The target is a DUF2795 domain-containing protein from Actinomycetaceae, or possibly one domain of it.

Target sequence: MREIYEQLAKGLFPIADQVRDDGESGLEELEYLYKYDPAAAISSASDTLINHDVKLPDHLYELFKQVGQPGDYLDEDFADLEEIYLRQ

The binder is an antibody Fv, starting from: VH: QVQLVESGGGVVQPGRSLRLSCAASGFNFLSTPMHWVRQAPGKGLEWVAVIFFDEDDTYSVDSVKGRFTISRDNSKNTLFLQMNSLRAEDTAVYYCAKQSVTGRLIPVLDVWGQGTTVTVSS VL: QSVLTQPPSVSAAPGQKVTISCSGSSSDSEGISISWYQQLPGTAPKLLIYDNSQRPSGIPDRFSGSKSGTSTTLGITGLQTGDEADYYCGTYDTSVDKEVFGGGTKLTVL

A model of the two together, with the target as the first chain:
């Protein structure tokens, strides 16, 4: 579980930082939040991708799927990211 | 229905070791920083140690550095405190506490266990 | 190193109001976030107030918090005998990743 969260953050946070608007969390804020609440940090970065309709790379999709199942903390984030990923 | 239950307290002689456990349930333990806080008889609260999601990322009060080690087993939702070279001043009730992040991104200790008592006596 | 100063004790009659202060020792304490913890006799501490003034779910509104400069105050109105407890302020110092508690205040309801 820890290793999956780390790989997700490593891949996801730079993407979120690249596509974000000024009101959304940048890389430094995401890394700060990750230290104190990794699930909240991943959710915040995911919301940025969702808000900008950004498709996950295949490897991040497969990682997120492992931690985004129904009942997991990130299940709603994954459902939204999956909808975008499967579109097309 | 967050629950934290400490165990492993007891009476030990100075210089001996003791290991405390804190069983956690009802929250995402893996993602949550965990703390130990102690309270000597008739005294106030003293923070002891924290462990983060990165298990190597730990901090402790100076008086226990080199003697106490905080650790966690995420597969069993269990927090530990290994206490070596115990001294009389380590006599206290030991609480585990979970951290939460507020809307200002400031950590707070939002749920505490009932505590386990450690007495170091010759 | 942060130090939080509280009065050692306060008292008031049932139904009255009491306040408990918590003061930082450094100029940086104006920006810190204070939490308050209630410890009833023989029990574990319980989070009462966070982020200076916010109440967790289940904490009655007769418990309040406020901050003015470097000083933070816990207010308790409609005092009950069941409010007799030790009260601690605390803050998490993210620069060194350590929690700091005040010395505690014993509330007696006379």
């Amino acid at each position: 579980m820890r290793e999956i969260y780390e790989q997700l953050a490593k891949g996801l946070f730079p993407i979120a930082d690249q596509v974000r608007d000024d009101g959304e969390s940048g890389l430094e804020e995401l890394e700060y939040l990750y230290k104190y609440d990794p699930a909240a940090a991943i959710s915040s970065a995911s919301d940025t991708l969702i808000n900008h309709d950004v498709k996950l790379p295949d490897h991040l999709y497969e990682l997120f799927k492992q931690v985004g199942q129904p009942g997991d903390y990130l299940d709603e984030d994954f459902a939204d990211l999956e909808e975008i990923y499967l579109r097309q | 229905q967050v629950q934290l239950v400490e165990s492993g307290g007891g009476v030990v002689q100075p210089g001996r070791s003791l290991r405390l456990s804190c069983a956690a349930s009802g929250f995402n333990f893996l993602s949550t920083p965990m703390h130990w806080v102690r309270q000597a008889p008739g005294k106030g609260l003293e923070w002891v140690a924290v462990i983060f999601f990165d298990e190597d990322d730990t901090y402790s009060v100076d008086s226990v550095k080199g003697r106490f080690t905080i650790s966690r087993d995420n597969s069993k939702n269990t927090l530990f405190l290994q206490m070596n070279s115990l001294r009389a001043e380590d006599t206290a009730v030991y609480y585990c506490a979970k951290q939460s992040v507020t809307g200002r991104l400031i950590p707070v200790l939002d749920v505490w266990g009932q505590g386990t008592t450690v007495t170091v006596s010759s | 190193q942060s130090v939080l100063t509280q009065p050692p004790s306060v008292s008031a009659a049932p139904g009255q109001k009491v306040t408990i202060s918590c003061s930082g020792s450094s100029s940086d304490s104006e920006g810190i976030s204070i939490s308050w913890y209630q410890q009833l006799p023989g029990t574990a501490p319980k989070l009462l107030i966070y982020d200076n003034s916010q109440r967790p779910s289940g904490i009655p509104d007769r418990f309040s918090g406020s901050k003015s400069g470097t000083s933070t105050t816990l207010g308790i109105t409609g005092l009950q005998t069941g409010d007799e407890a030790d009260y601690y302020c605390g803050t998490y110092d993210t620069s060194v990743d350590k929690e700091v508690f005040g010395g505690g205040t014993k509330l007696t309801v006379l």

The site is mostly helical. It takes in target R2 and Y5, much of the stretch from E29 to A40, and the loop residues M1 and Y73. Binder residues are marked heavy or light and numbered sequentially along each chain. All structures and binding effects here are computed, and none is measured. The starting design, which has no reliable pose on the target, serves as the first lead.

## Candidate 1: heavy F52E

Heavy F52E replaces an aromatic ring in CDR-H2 with a carboxylate. Without a dependable pose, the ring's partners are unknown. For this binder, the substitution is predicted to hinder binding, and the starting design remains the lead. The variant has no settled pose either, so contacts cannot explain the loss.

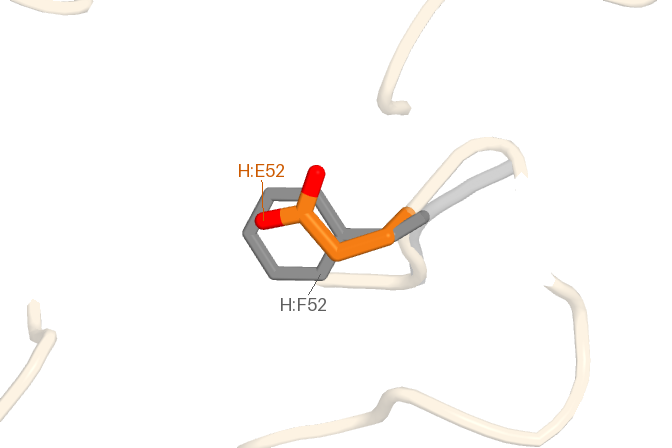
Heavy F52E is shown with the old side chain in gray and the new in orange; target residues, blue in the close-ups, are too distant to appear here. In every panel, a dashed line is a polar contact in that particular model; the description keeps to bonds found in a majority of the models.

## Candidate 2: heavy F52Y

Heavy F52Y keeps the same ring, still without assigned contacts, and adds a hydroxyl. Taken alone, this variant is expected to bind less tightly than the current lead and is dropped. Its placement stays uncertain. Both replacements add polarity, which may mean that the position prefers a purely hydrophobic side chain.

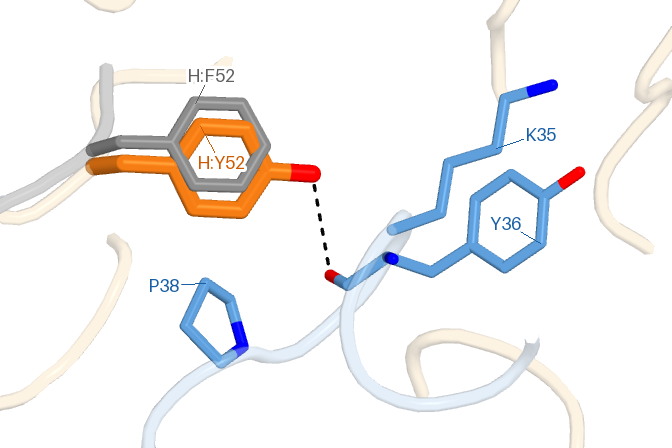
Heavy F52Y is shown with target K35, Y36 and P38.

## Candidate 3: heavy F53K

Heavy F53K exchanges the next CDR-H2 phenylalanine, whose partners are also undefined, for a flexible, positively charged side chain. If it is introduced, predicted binding weakens, so the lead is unchanged. No trustworthy pose emerges, and lost hydrophobic surface is only a possible cause.

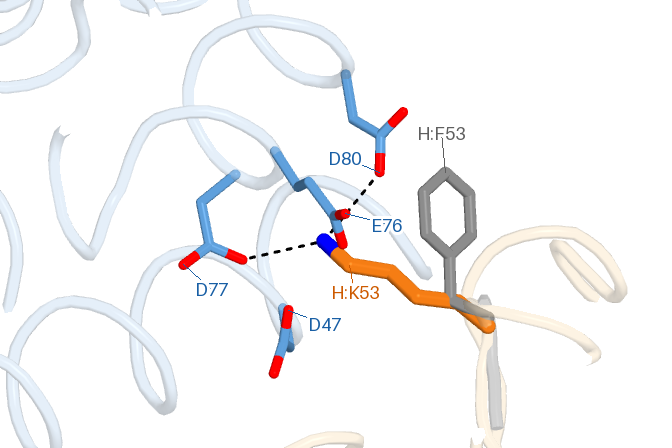
Heavy F53K is shown with target D47, E76, D77 and D80.

## Candidate 4: heavy L30S

Heavy L30S puts a small polar residue in CDR-H1, in place of a leucine with no established contacts. In the model, the substitution hinders binding, and it is not kept. Serine offers less nonpolar surface to bury, but the complex is too uncertain to confirm that as the reason.

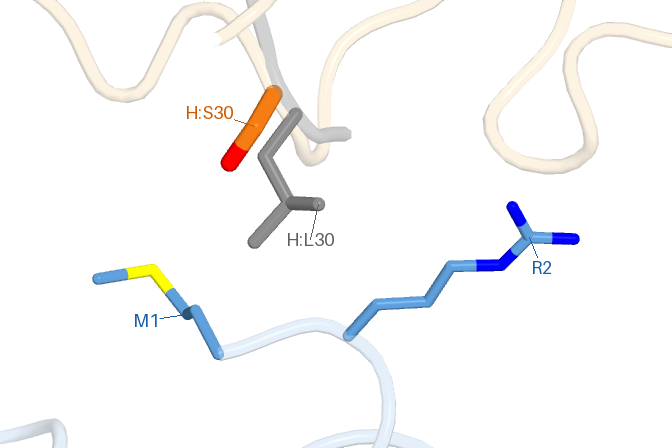
Heavy L30S is shown with target M1 and R2.

## Candidate 5: heavy D54R

Heavy D54R reverses a charge in CDR-H2 and lengthens the side chain. What the aspartate touches is unknown. The variant is predicted to bind less tightly than the current lead and is set aside. The arginine cannot be placed with confidence, leaving the result unexplained.

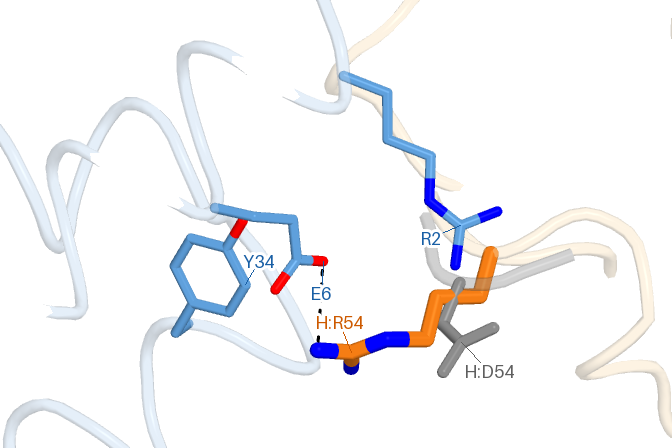
Heavy D54R is shown with target R2, E6 and Y34.

## Candidate 6: light D97E

Light D97E extends an acidic CDR-L3 side chain by one methylene. The aspartate has no reliably assigned partner. With this substitution, predicted binding improves, and the variant becomes the current lead.

The complex now takes a definite pose. Light E97 forms a salt bridge with target K35, hydrogen-bonds to target Y36 and packs against both. Since the charge is unchanged, the gain probably comes from reach: glutamate can carry its carboxylate to partners that aspartate may fall short of.

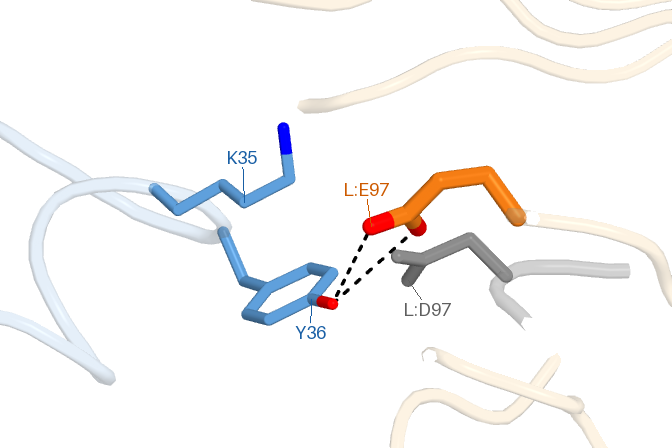
Light D97E is shown with target K35 and Y36.

## Candidate 7: heavy L30F + P33V

Heavy L30F + P33V alters two CDR-H1 positions. The leucine only grazes target M1, while the proline rests against target Y36. For this binder, the pair is computed to help binding, and both substitutions join the lead.

Heavy F30 packs against target M1 and Y5, and heavy V33 keeps the contact with target Y36, which light Y92 now joins. Target K35 loses a salt bridge to heavy D57 and its packing against light E97. The larger ring plausibly covers surface that leucine misses, but removing proline may also reshape the loop, so neither substitution can be credited alone.

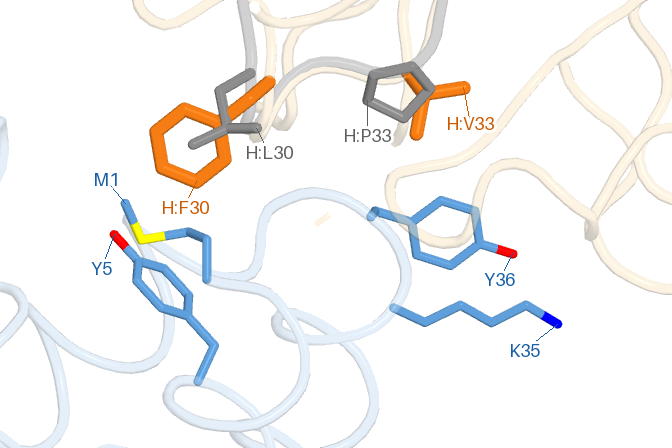
Heavy L30F + P33V is shown with target M1, Y5, K35 and Y36.

## Candidate 8: heavy S31G

Heavy S31G removes the side chain of a CDR-H1 serine that hydrogen-bonds to target D37 and to the backbone of target A39. This variant is expected to bind less tightly than the current lead, so serine stays.

Glycine makes only glancing contact with target Y36, D37 and P38. The two missing hydrogen bonds are the likely cost, perhaps along with a more flexible loop.

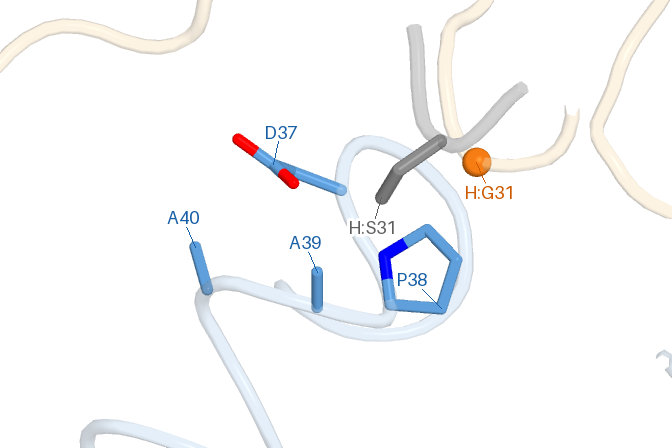
Heavy S31G is shown with target D37, P38, A39 and A40.

## Candidate 9: heavy N28F

Heavy N28F trades a polar CDR-H1 amide, which lies against target Y73, for an aromatic ring. If it is introduced, predicted binding improves greatly, and the candidate takes over as lead.

Heavy F28 retains target Y73 and also reaches target Y5 and A39. Elsewhere, heavy E55 gains a salt bridge with target R2. Two tyrosine rings and an alanine methyl make a largely nonpolar patch, which phenylalanine probably covers much better than asparagine can.

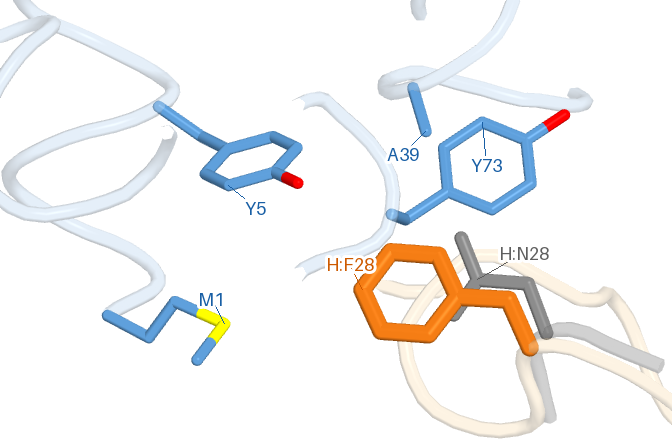
Heavy N28F is shown with target M1, Y5, A39 and Y73.

## Candidate 10: heavy Q99W + L105Y

Heavy Q99W + L105Y places two large aromatics in CDR-H3. The glutamine just brushes target Y36. The leucine packs against target E29 and Y32, and its backbone hydrogen-bonds to the latter. Together, the substitutions are predicted to hinder binding severely, and neither is kept.

Heavy W99 packs against target Y36, but light T94 and light E97 stop doing so. Heavy Y105 hydrogen-bonds to target S25 and lies against target E29 and L33, giving up both links to target Y32. The added bulk may displace better contacts than it creates, though the two effects cannot be separated.

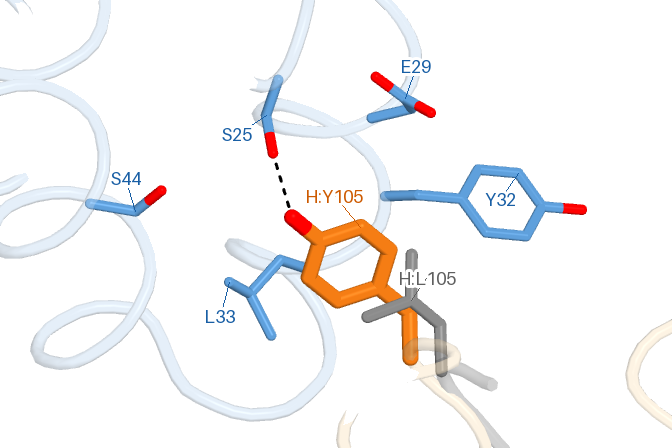
Heavy L105Y is shown with target S25, E29, Y32, L33 and S44.

## Candidate 11: heavy Q99D

Heavy Q99D turns the same glutamine, at the fringe of target Y36, into a shorter, charged residue. Taken alone, the variant is predicted to bind far less tightly than the current lead and is discarded.

The aspartate finds no lasting target contact, and light E97 loses its packing against target Y36. An unpaired charge may be costly here. That packing also disappears in the tryptophan-bearing candidate, suggesting that glutamine helps shape the surroundings of this tyrosine despite hardly touching it.

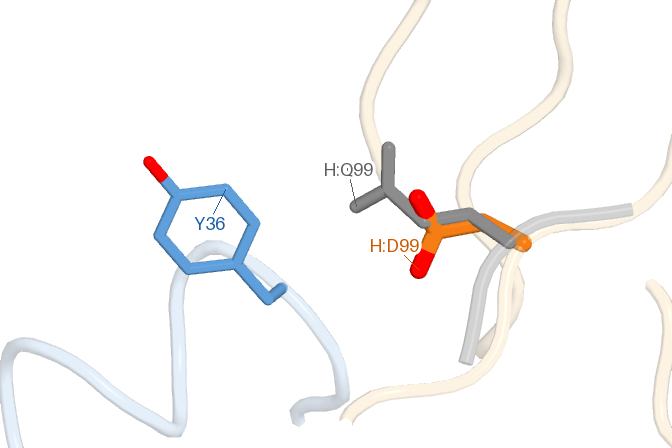
Heavy Q99D is shown with target Y36.

## Candidate 12: heavy F53K

Heavy F53K is now made in a lead where the CDR-H2 ring sits against target R2, Y5 and P38. With lysine there, modelled binding weakens sharply, and the lead keeps phenylalanine.

The variant no longer has a reliable pose. Lysine probably cannot replace a flat ring against tyrosine and proline, and its charge may be repelled by target R2.

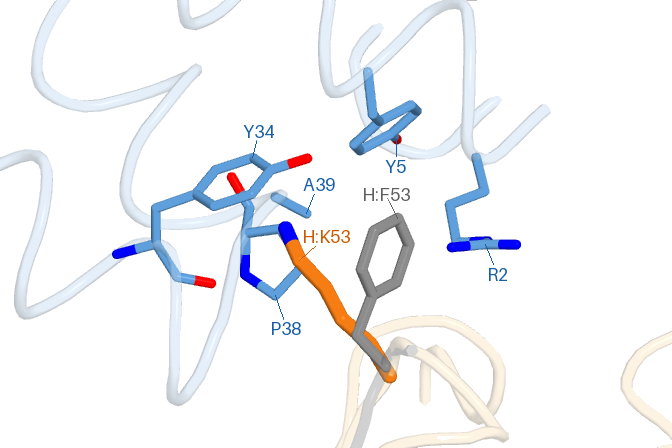
Heavy F53K is overlaid on the lead's pose, with target R2, Y5, Y34, P38 and A39.

## Candidate 13: heavy V33A

Heavy V33A trims two methyl groups from the CDR-H1 valine that packs against target Y36. For this binder, the substitution is predicted to be roughly binding-neutral, and the lead retains valine.

Alanine only skims target Y36. Around target K35, heavy D57 regains its salt bridge, while light E97 trades its own for packing. These shifts may offset one another, and valine's extra bulk appears dispensable.

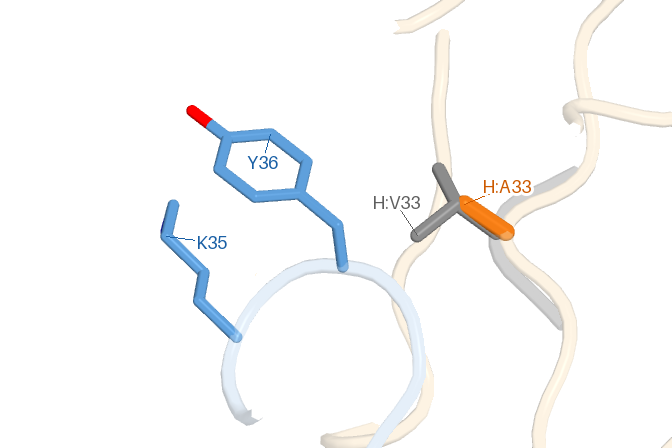
Heavy V33A is shown with target K35 and Y36.

## Candidate 14: heavy F28S + light Y92R

Heavy F28S + light Y92R replaces an aromatic in each chain. The CDR-H1 phenylalanine covers target Y5, A39 and Y73, while the CDR-L3 tyrosine now only grazes target Y36. The variant is expected to bind much less tightly than the current lead and goes no further.

No dependable pose remains. Given the effect of heavy N28F, losing that ring is a plausible cause, but the arginine is not tested separately and may contribute.

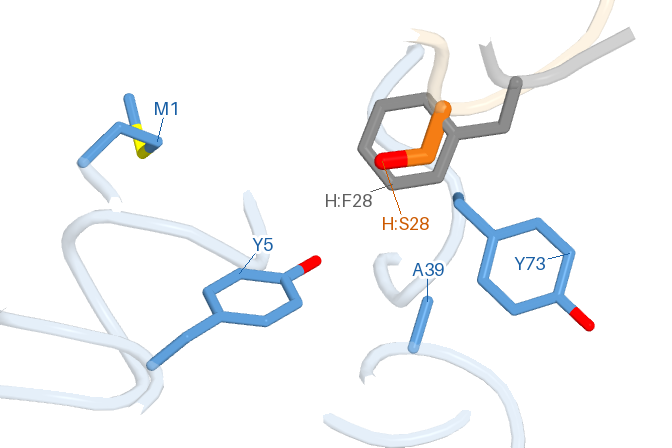
Heavy F28S is shown with target M1, Y5, A39 and Y73.

## Candidate 15: light E97R

Light E97R reverses the charge of the CDR-L3 glutamate, which forms a salt bridge with target K35 and both hydrogen-bonds to and packs against target Y36. If it is introduced, predicted binding falls steeply, so glutamate stays.

The binder's placement becomes uncertain. Arginine cannot pair with target K35 and probably repels it. Together with light D97E, this suggests that length is useful here only with a suitable charge.

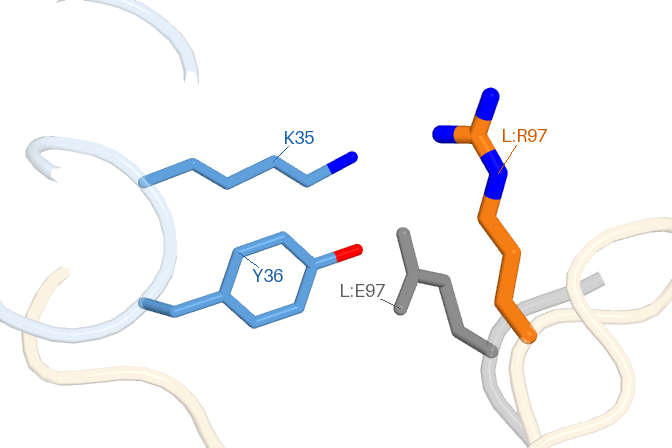
Light E97R is overlaid on the lead's pose, with target K35 and Y36.

## Candidate 16: heavy P107L

Heavy P107L swaps a CDR-H3 proline that rests against target Y36 for a branched hydrophobic residue. The substitution is computed to help binding and is carried into the lead.

Leucine packs against the same tyrosine, while light T94 ceases to. The contacts alone do not explain the gain. Leucine may fit the ring more closely, or releasing proline's backbone constraint may let the loop settle better.

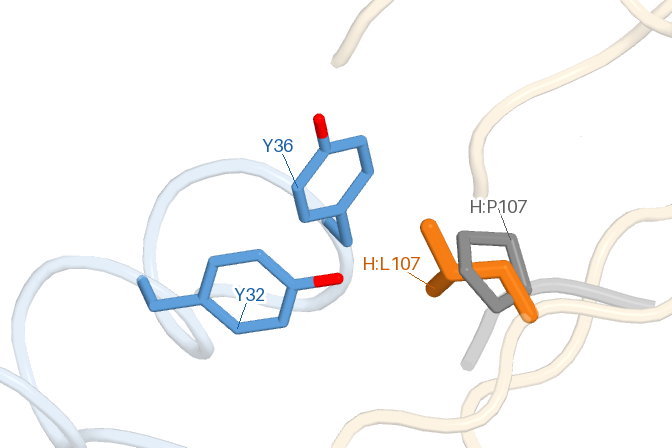
Heavy P107L is shown with target Y32 and Y36.

## The resulting design

The best design overall is candidate 16, which carries heavy N28F + L30F + P33V + P107L and light D97E. It is predicted to bind far better than the starting design, and its interface is modelled with confidence.

Final sequences: VH: QVQLVESGGGVVQPGRSLRLSCAASGFFFFSTVMHWVRQAPGKGLEWVAVIFFDEDDTYSVDSVKGRFTISRDNSKNTLFLQMNSLRAEDTAVYYCAKQSVTGRLILVLDVWGQGTTVTVSS VL: QSVLTQPPSVSAAPGQKVTISCSGSSSDSEGISISWYQQLPGTAPKLLIYDNSQRPSGIPDRFSGSKSGTSTTLGITGLQTGDEADYYCGTYDTSVEKEVFGGGTKLTVL

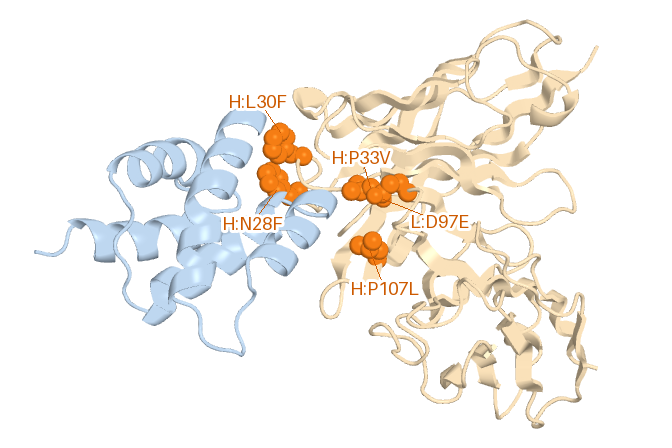
The whole final complex is shown with the target in pale blue, the binder in pale orange and the side chains that differ from the start as orange spheres.

## What this target wants

The predictions favor a hydrophobic enclosure around target Y36, built from heavy V33, F52, V101 and L107 and light Y92. Leucine is preferred to proline at heavy 107, and heavy 33 tolerates alanine. They also favor aromatic rings over the neighboring surface: heavy F28 on target A39 and Y73, heavy F30 on target M1, R2 and Y5, and heavy F53 on target R2, Y5 and P38. Heavy F28 and F53 are supported by single substitutions, whereas heavy F30 is tested only as part of a pair.

The favored polar anchors are a glutamate at light 97, long enough to reach target K35 and Y36, and a small hydroxyl at heavy 31 for target D37 and the backbone of target A39. Heavy L105 adds packing against target E29 and Y32 and a backbone hydrogen bond to the latter.

The predictions argue against positive charge at heavy 53 or light 97, glycine at heavy 31, aspartate at heavy 99, paired large aromatics at heavy 99 and 105, and removing the rings at heavy 28 and light 92 together. More polar residues at heavy 30 and 52 and arginine at heavy 54 are also disfavored, although that evidence comes from designs without a reliable pose.